# Reading a Three-Helix Minibinder Against SsrA-Binding Protein

The landmark of this site is a tryptophan on a long helix of the target, a broad aromatic surface among charged neighbours. The target is the SsrA-binding protein of *Burkholderia orbicola*, a partner of tmRNA in rescuing stalled ribosomes. The binder is a 78-residue minibinder of three helices.

Every structure and every outcome below came from a computer model; none was measured at the bench.

Target sequence: MSIIDNRKAHFDYHIEERYEAGLVLEGWEVKALRAGRGQIKEGYVVVKNAEIFLIGTHISPLPEASTHIKPDPVRTRKLLLHREEIKKLIGKVEQRGYTLVPLNFHYKGGRVKCDIALAKGKKLHDKRETEKKRDWEREKARIMRAGT

Starting binder sequence: QSYEEQIEEIFEALYKLAKKVNPKHARSLYRLQREEFEEIRRENDDDGDDARRKLRSMLNRFANNAFNMIEYFRRRRQ

A model of the two together, with the target as the first chain:
């Protein structure tokens, strides 16, 4: 059962592979998602030390949330995948042009799950945006060369 | 300038660039990748080949994450 979809991701990216991940949530976050108080569109997926994390998703606490809880609506959240899936995904995400994007939150067996995608950005339609991307690639190359 | 100092300079340059696009997400990414940097340093007290390889790999991942994040948010603003 769907909770939230990242519609923009399908517009911006070619989705090549899709993985269903568990999501480590606090109790107040589960309650908030059941009440429809989450958003995923500013979320981003990163790899650290063979673990995978979701950054920047916003889950708004319910008004009834205890004042002893200090909820962080945009805290970094760990994604759960099988080890074999993580190894495969890490190897692929380091290839040029690939990134990880969150696609949705949904329920499976009463638990919140997050689909993530190995994706490649679609060709930019706007010449201005194409030029900006080229400038960013040049700046990245300059920064990385500083160590040699 | 030491290898670790060079890595630190690159780390800060990538962070500064990402901050211009989205300071909050850049801070979260920086904090997460900084943890990995410190873990590598603790586990590899010597300046051996293993430490350098791990640091270079970590830096490449940070650079890719930062530039992919920048592209992601720029697409959303257009």

The tryptophan is target Trp136. In the starting design, binder Val21, Phe67 and Ile70 lay against it. Farther along the same target helix, binder Ala13 and Leu14 met Ile143. Helix 2 of the binder faced a strand carrying target Lys48, and helix 3 ran past target Tyr44 towards Lys8 and Lys41. Each mutant was compared with the working design, the best version so far.

## Helix 1 and the target's long helix

Note on Leu14 to Trp: binding was predicted to go down. Leu14, on helix 1, had rested against target Ile143. The model found no dependable placement for the mutant, so its new contacts can't be read. Tryptophan's extra bulk was probably hard to fit where leucine had sat. The working design kept Leu14.

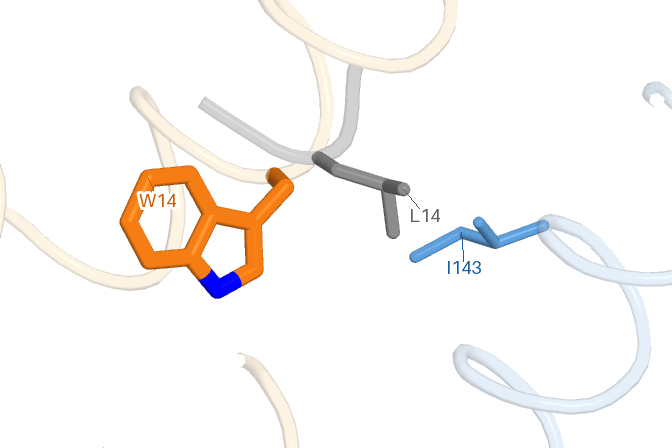
Leu14 to Trp beside target Ile143, with the old side chain in gray, the new one in orange and the target in blue. Here and below, any dashes link polar atoms that lie close in one sampled model; the description keeps to bonds found in a majority of the models.

As a result of Ala13 to Ser, Val21 to Ala and Leu32 to Tyr, made together, predicted affinity decreased. Ala13 had touched target Ile143, Val21 had covered Trp136, and Leu32, on helix 2, had sat against Lys48 and Phe53. No trustworthy pose emerged. All three changes made the surface more polar or smaller, which may have weakened greasy contacts, but the trio can't be separated. None was kept.

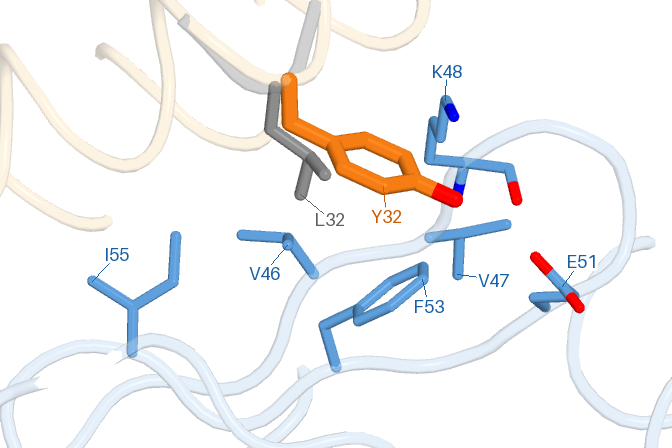
Leu32 to Tyr, laid onto the earlier design's pose, near target Val46, Val47, Lys48, Glu51, Phe53 and Ile55.

## The far end of helix 3

Let's talk about Pro23 to Arg, Leu55 to Phe and Arg76 to Ala. Together they weren't predicted to change binding. Positions 23 and 55 had no steady target contact before or after. Arg76, near the end of helix 3, had lain against target Lys8 and Lys41 and hydrogen-bonded to the backbone of Lys41; Ala76 kept only a faint touch on Lys8 and Asp12. Arginine's positive charge beside two lysines may have offset the value of those contacts. The working design stayed as it was.

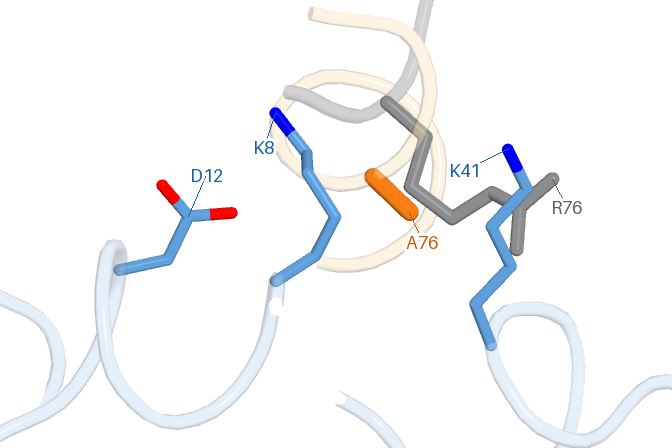
Arg76 to Ala near target Lys8, Asp12 and Lys41, with the old binder laid onto the new pose.

Gln78 to His was likely a wash, by the model's estimate. Gln78, in the tail after helix 3, had both touched target Glu129 and hydrogen-bonded to it. His78 kept the contact and lost the hydrogen bond, while binder Arg74 gained a contact with Lys132. The surviving contact may have been enough at this edge. Gln78 was retained.

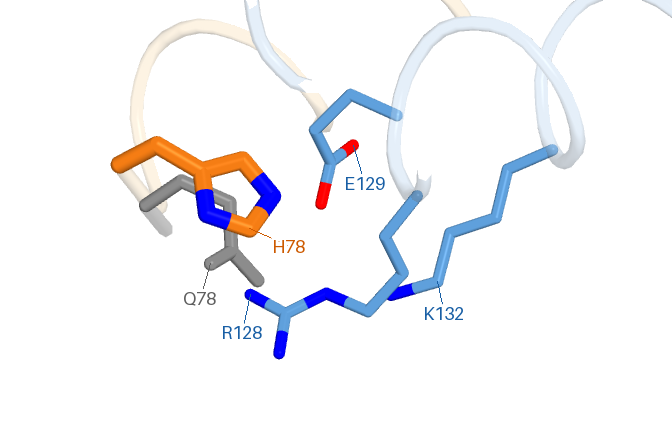
Gln78 to His near target Arg128, Glu129 and Lys132.

## Helix 2 and the Lys48 strand

If one had to sum up Glu36 to Lys with Asn60 to Pro in a word, it would be worse, and by a large predicted margin. Glu36, on helix 2, had lain along target Lys48 and Asn49; Asn60, on helix 3, had only grazed Met144. The mutant's pose was too uncertain to interpret. Lys36 would have brought positive charge towards Lys48, and proline commonly disrupts helices, so either substitution could be responsible. The working design was unchanged.

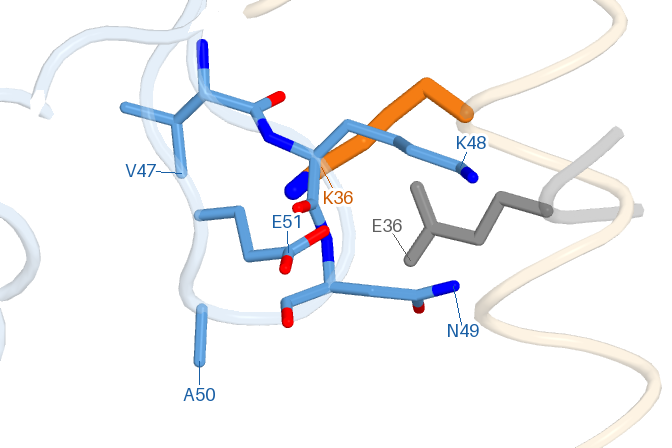
Glu36 to Lys, laid onto the earlier design's pose, near target Val47, Lys48, Asn49, Ala50 and Glu51.

Note on Leu32 to Tyr, now alone: binding was predicted to go down sharply. Leu32 had filled the space against target Lys48 and Phe53. Again the model couldn't settle on a placement. Tyrosine is larger and carries a polar hydroxyl, a likely poor match for a spot that had held leucine. Leu32 stayed.

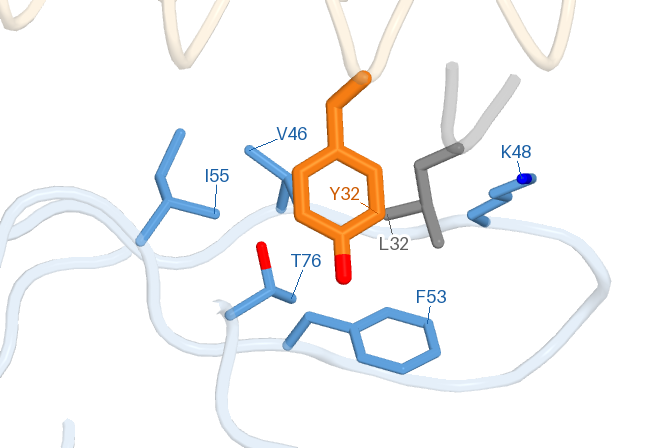
Leu32 to Tyr near target Val46, Lys48, Phe53, Ile55 and Thr76.

## Helix 3 beside Tyr44

As a result of Asn68 to Gly, predicted affinity increased. Asn68, on helix 3, had touched target Tyr44 and Thr99 and hydrogen-bonded to the backbone of Tyr98. Gly68 kept only a light brush with Tyr44. Elsewhere, binder Leu32 reached Thr76 and Arg56 hydrogen-bonded to the backbone of Gly147, while Glu39 lost its hydrogen bond to Asn49. This tally doesn't really explain the gain. Gly68 was carried forward in the new working design.

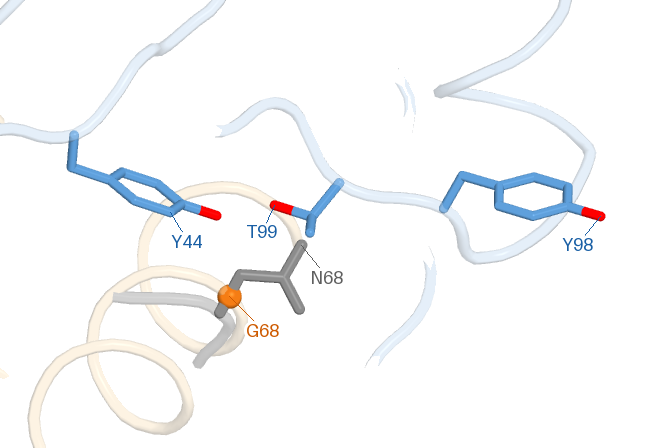
Asn68 to Gly near target Tyr44, Tyr98 and Thr99.

Let's talk about Glu35 to Lys, Arg56 to Ala and Gln78 to Ile. The set was predicted to hurt binding badly. Glu35, on helix 2, had formed a salt bridge with target Lys48; Arg56 had hydrogen-bonded to the backbone of Gly147; Gln78 had met Glu129. No reliable pose was available afterwards. Lys35 would have put like charge near Lys48, a plausible source of trouble, though the substitutions weren't tested apart. All three were dropped.

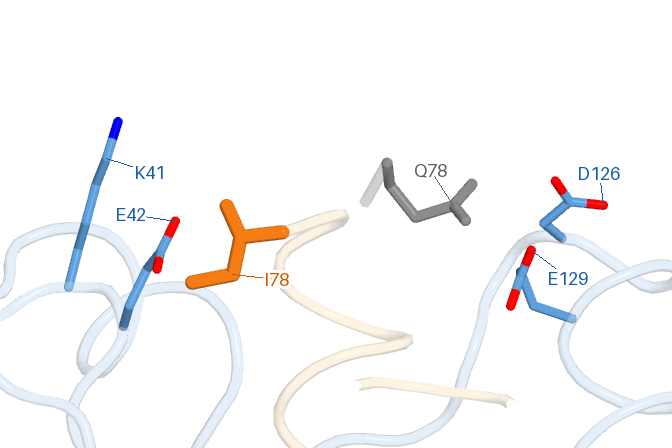
Gln78 to Ile, laid onto the earlier design's pose, near target Lys41, Glu42, Asp126 and Glu129.

Phe67 to Ile with Tyr72 to His was likely a setback, and a large one in the model. Both positions lie on helix 3. Phe67 had covered target Trp136 and Lys140; Ile67 met Trp136 and Lys133. Tyr72 had hydrogen-bonded to Asn6 and touched Tyr13, Tyr44 and Val101; His72 turned to Asp12, keeping Tyr13 and Tyr44. The whole binder shifted, and Val21 lost Trp136. Two large aromatic side chains had become smaller, which may have loosened the fit. Neither change was kept.

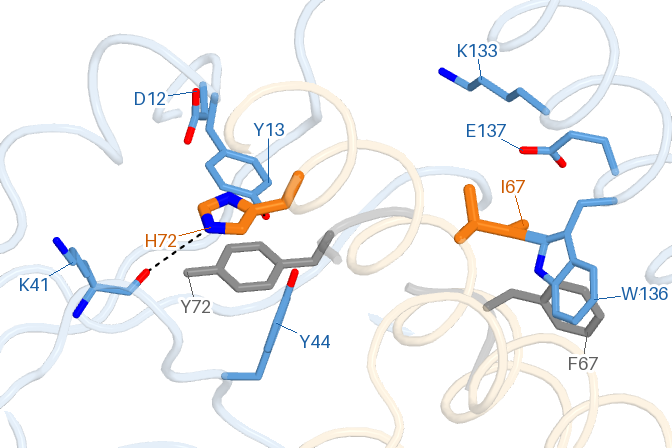
Phe67 to Ile and Tyr72 to His near target Asp12, Tyr13, Lys41, Tyr44, Lys133, Trp136 and Glu137.

## Both ends of the binder

If one had to sum up Tyr3 to Phe in a word, it would be neutral, as predicted. Position 3, at the start of helix 1, had no steady target contact with either side chain. Losing a hydroxyl there probably cost nothing at the interface. Tyr3 remained.

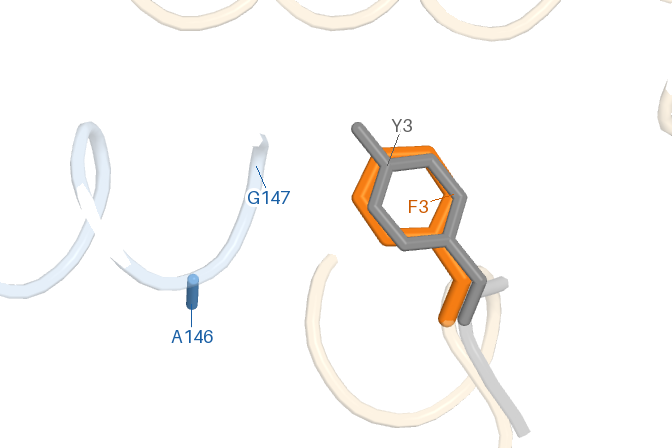
Tyr3 to Phe near target Ala146 and Gly147, with the old binder laid onto the new pose.

Note on Arg75 to Ser with Arg76 to Trp: binding was predicted to go down by a wide margin. Arg75 had hydrogen-bonded to the backbone of target Asp12 and Lys122 and lain against Asp12, Tyr13, Gly121 and Leu124. Arg76 had contacted Lys8, Lys41 and Asn6. The mutant gave no readable pose. Serine is too short to replace arginine's reach, a possible reason, but the tryptophan may have contributed. The arginines stayed.

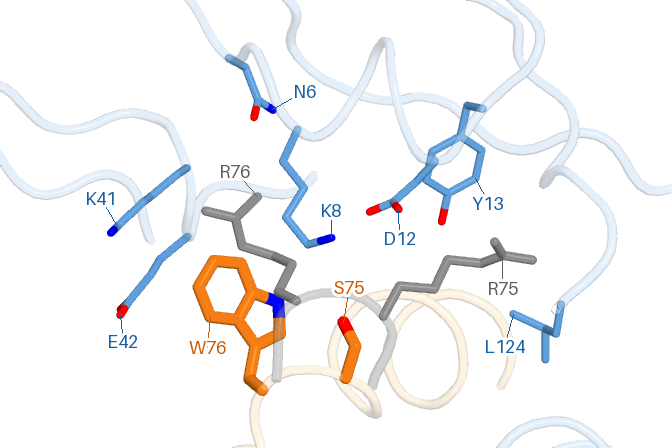
Arg75 to Ser and Arg76 to Trp, laid onto the earlier design's pose, near target Asn6, Lys8, Asp12, Tyr13, Lys41, Glu42 and Leu124.

As a result of Ile10 to Lys with Asn65 to Gln, predicted affinity increased greatly. Ile10, on helix 1, had touched only target Gly147. Lys10 lay along Ile143, Met144 and Ala146 and hydrogen-bonded to the backbone of Met144 and Ala146. On helix 3, Gln65 kept Asn65's contact with Val46 and its hydrogen bond to the backbone of Val47, and added contact with Val47. Longer polar side chains probably suited these places, though the pair can't be credited separately. Both entered the working design.

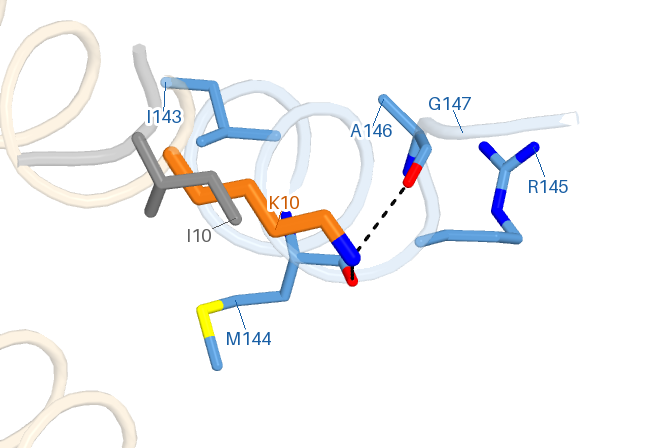
Ile10 to Lys near target Ile143, Met144, Arg145, Ala146 and Gly147.

## The acidic face of helix 2

Let's talk about Glu39 to Leu. It wasn't predicted to change binding. Glu39 had formed a salt bridge with target Lys48 and a hydrogen bond to Asn49; Leu39 merely skimmed Asn49. Binder Glu35 still paired with Lys48, which may have cushioned the loss. Glu39 stayed.

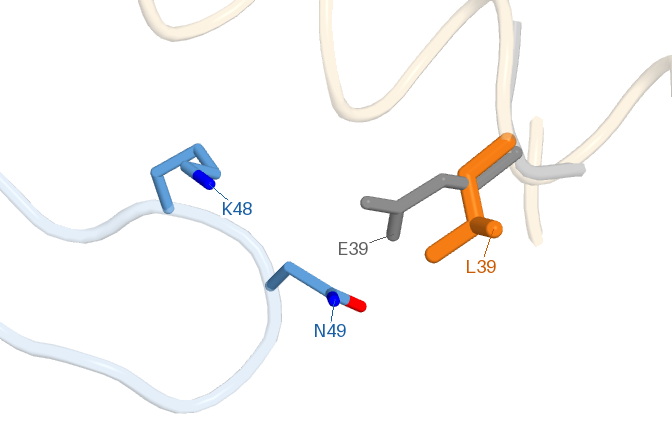
Glu39 to Leu near target Lys48 and Asn49.

Met69 to Leu with Tyr72 to His was likely a setback, again a large one by prediction. Leu69 preserved both Met69's contact with target Tyr44 and its backbone hydrogen bond there. His72, however, lost Tyr72's contacts with Tyr13 and Val101 and its hydrogen bond to Asn6, gaining hydrogen bonds to Tyr13 and the backbone of Gly43. The smaller ring probably covered less surface, although the pair wasn't split. Neither was adopted.

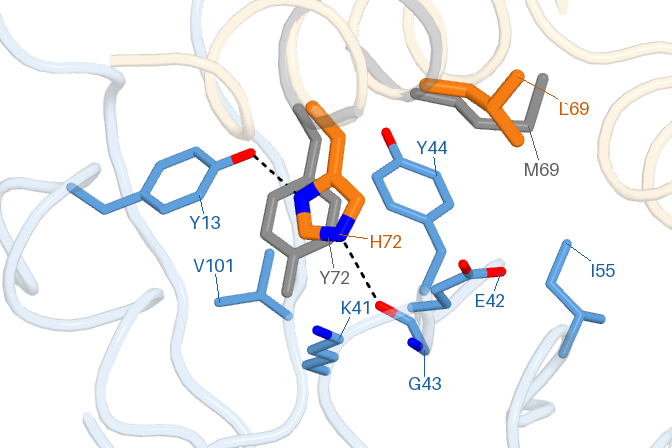
Met69 to Leu and Tyr72 to His near target Tyr13, Lys41, Glu42, Gly43, Tyr44, Ile55 and Val101.

If one had to sum up Glu35 to Tyr with Gln65 to Asp in a word, it would be worse, with a large predicted drop. Tyr35 gave up the salt bridge to target Lys48 and only skimmed Asn49. Asp65 made its own salt bridge with Lys48 but lost Val47, and Glu39 lost its links to Lys48 and Asn49. Moving the negative charge evidently didn't compensate in the model, for reasons the contacts leave open. The working design held.

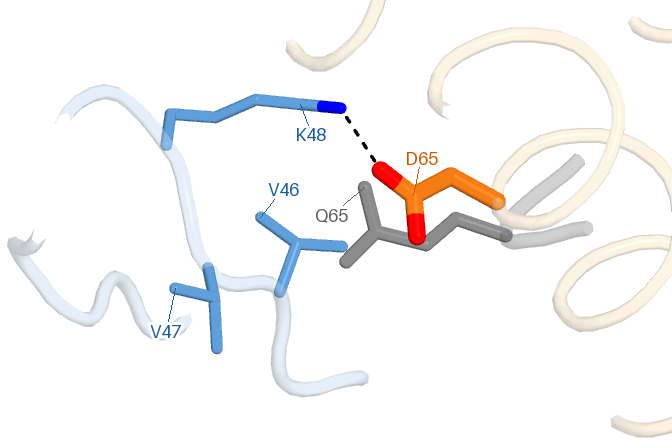
Gln65 to Asp near target Val46, Val47 and Lys48.

## Around Trp136 and Glu94

Note on Leu17 to Phe, Ser28 to Leu and Ser57 to Arg: binding was predicted to go up. Phe17, on helix 1, kept Leu17's contacts with target Trp136 and Glu139. Leu28, on helix 2, still met Ile55. Arg57, on helix 3, replaced Ser57's hydrogen bond to Glu94 with a salt bridge. More greasy surface and a matched charge are plausible contributors, but no single substitution earns the credit. All three were carried forward.

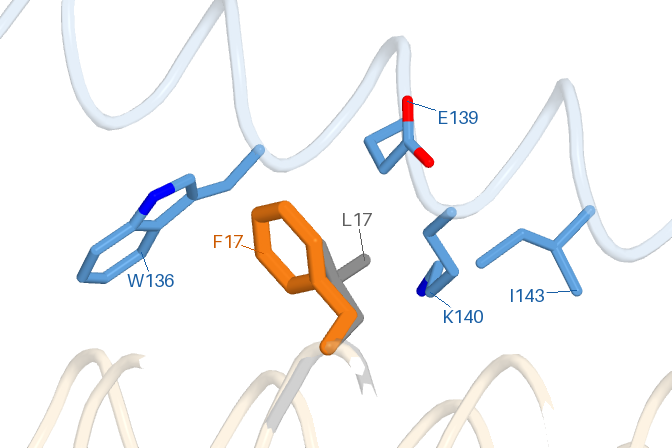
Leu17 to Phe near target Trp136, Glu139, Lys140 and Ile143.

As a result of Phe17 to Met with Met69 to Tyr, predicted affinity decreased greatly. Met17 left target Trp136 for Lys140 and Ile143, keeping Glu139. Tyr69 still touched Tyr44 but lost the backbone hydrogen bond. Losing an aromatic partner for Trp136 may have mattered, as may the change at 69. Both were rejected.

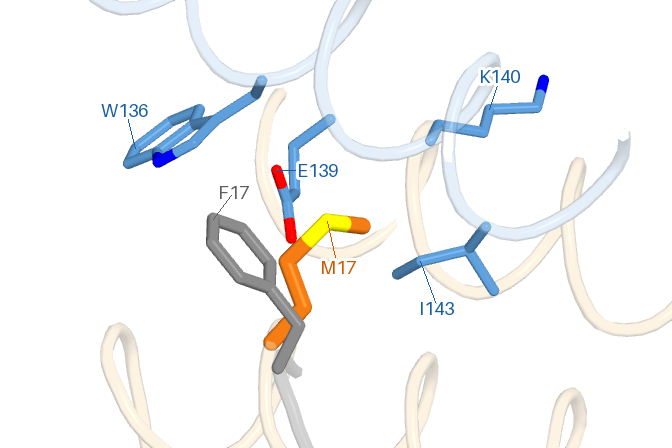
Phe17 to Met near target Trp136, Glu139, Lys140 and Ile143.

Let's talk about Glu35 to Asp with Leu59 to Ala. The pair was predicted to hurt binding. Asp35 keeps the negative charge but is shorter, and it only grazed target Lys48, without the salt bridge. Ala59 likewise lost most of Leu59's contact with Met144. Insufficient reach is a fair inference for both, with their shares unknown. Neither was kept.

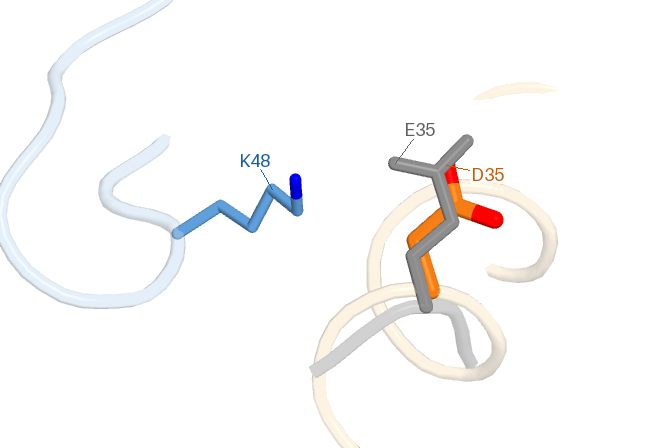
Glu35 to Asp near target Lys48.

Glu36 to Val with Asn60 to Arg was likely a setback, and the predicted loss was large. Glu36 had contacted target Lys48 and Asn49 and hydrogen-bonded to the backbone of Asn49; Val36 had no steady contact. Arg60 lost Asn60's hydrogen bond to the backbone of Glu94. Lost polar contacts probably contributed at one or both positions. The working design stood.

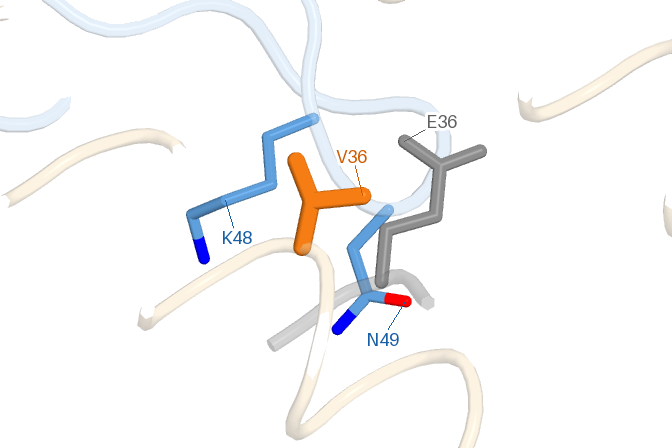
Glu36 to Val near target Lys48 and Asn49.

## The complete interface

The overall best was the design carrying Lys10, Phe17, Leu28, Arg57, Gln65 and Gly68, predicted to bind far better than the start.

Final binder sequence: QSYEEQIEEKFEALYKFAKKVNPKHARLLYRLQREEFEEIRRENDDDGDDARRKLRRMLNRFANQAFGMIEYFRRRRQ

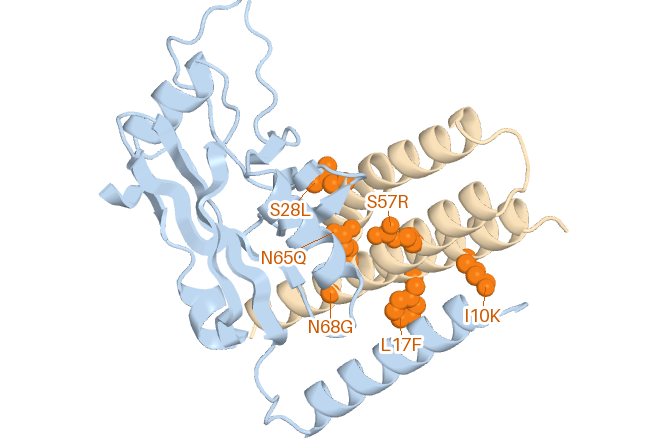
The whole final complex, with the target in pale blue, the binder in pale orange and the side chains that differ from the start as orange spheres.

## What this target wants from a binder

Along the target's long helix, the predictions favor a greasy surface from binder positions 13, 14, 17, 21, 67 and 70, centred on Trp136 and Ile143. Leucine at 14 was preferred to tryptophan. Phenylalanine at 17 belonged to the best design, though its own contribution is unproven. Near the helix's end, lysine at 10 can reach the target's backbone, with the caveat that it arrived alongside Gln65.

Opposite the Lys48 strand, they favor leucine at 32; tyrosine failed there even alone. Glutamate at 35 looks valuable, since lysine, tyrosine and aspartate all accompanied losses, but always with other substitutions. Glutamate at 36 carries the same qualified support. Position 39 is more forgiving.

On helix 3, glycine at 68 was favored on its own. Tyrosine at 72 seems worth keeping, as histidine appeared in two poor mutants, each with a partner. Arginine at 57 offers a charge match for Glu94, and Arg75 reaches several target residues, but neither was isolated. Positions 3 and 78 tolerated phenylalanine and histidine, respectively.

The predictions advise against adding positive charge near Lys48, forcing bulk into leucine's places, or trimming side chains that must reach their partners. A lost contact is still only a clue: Gly68 gave up several and was predicted to bind better.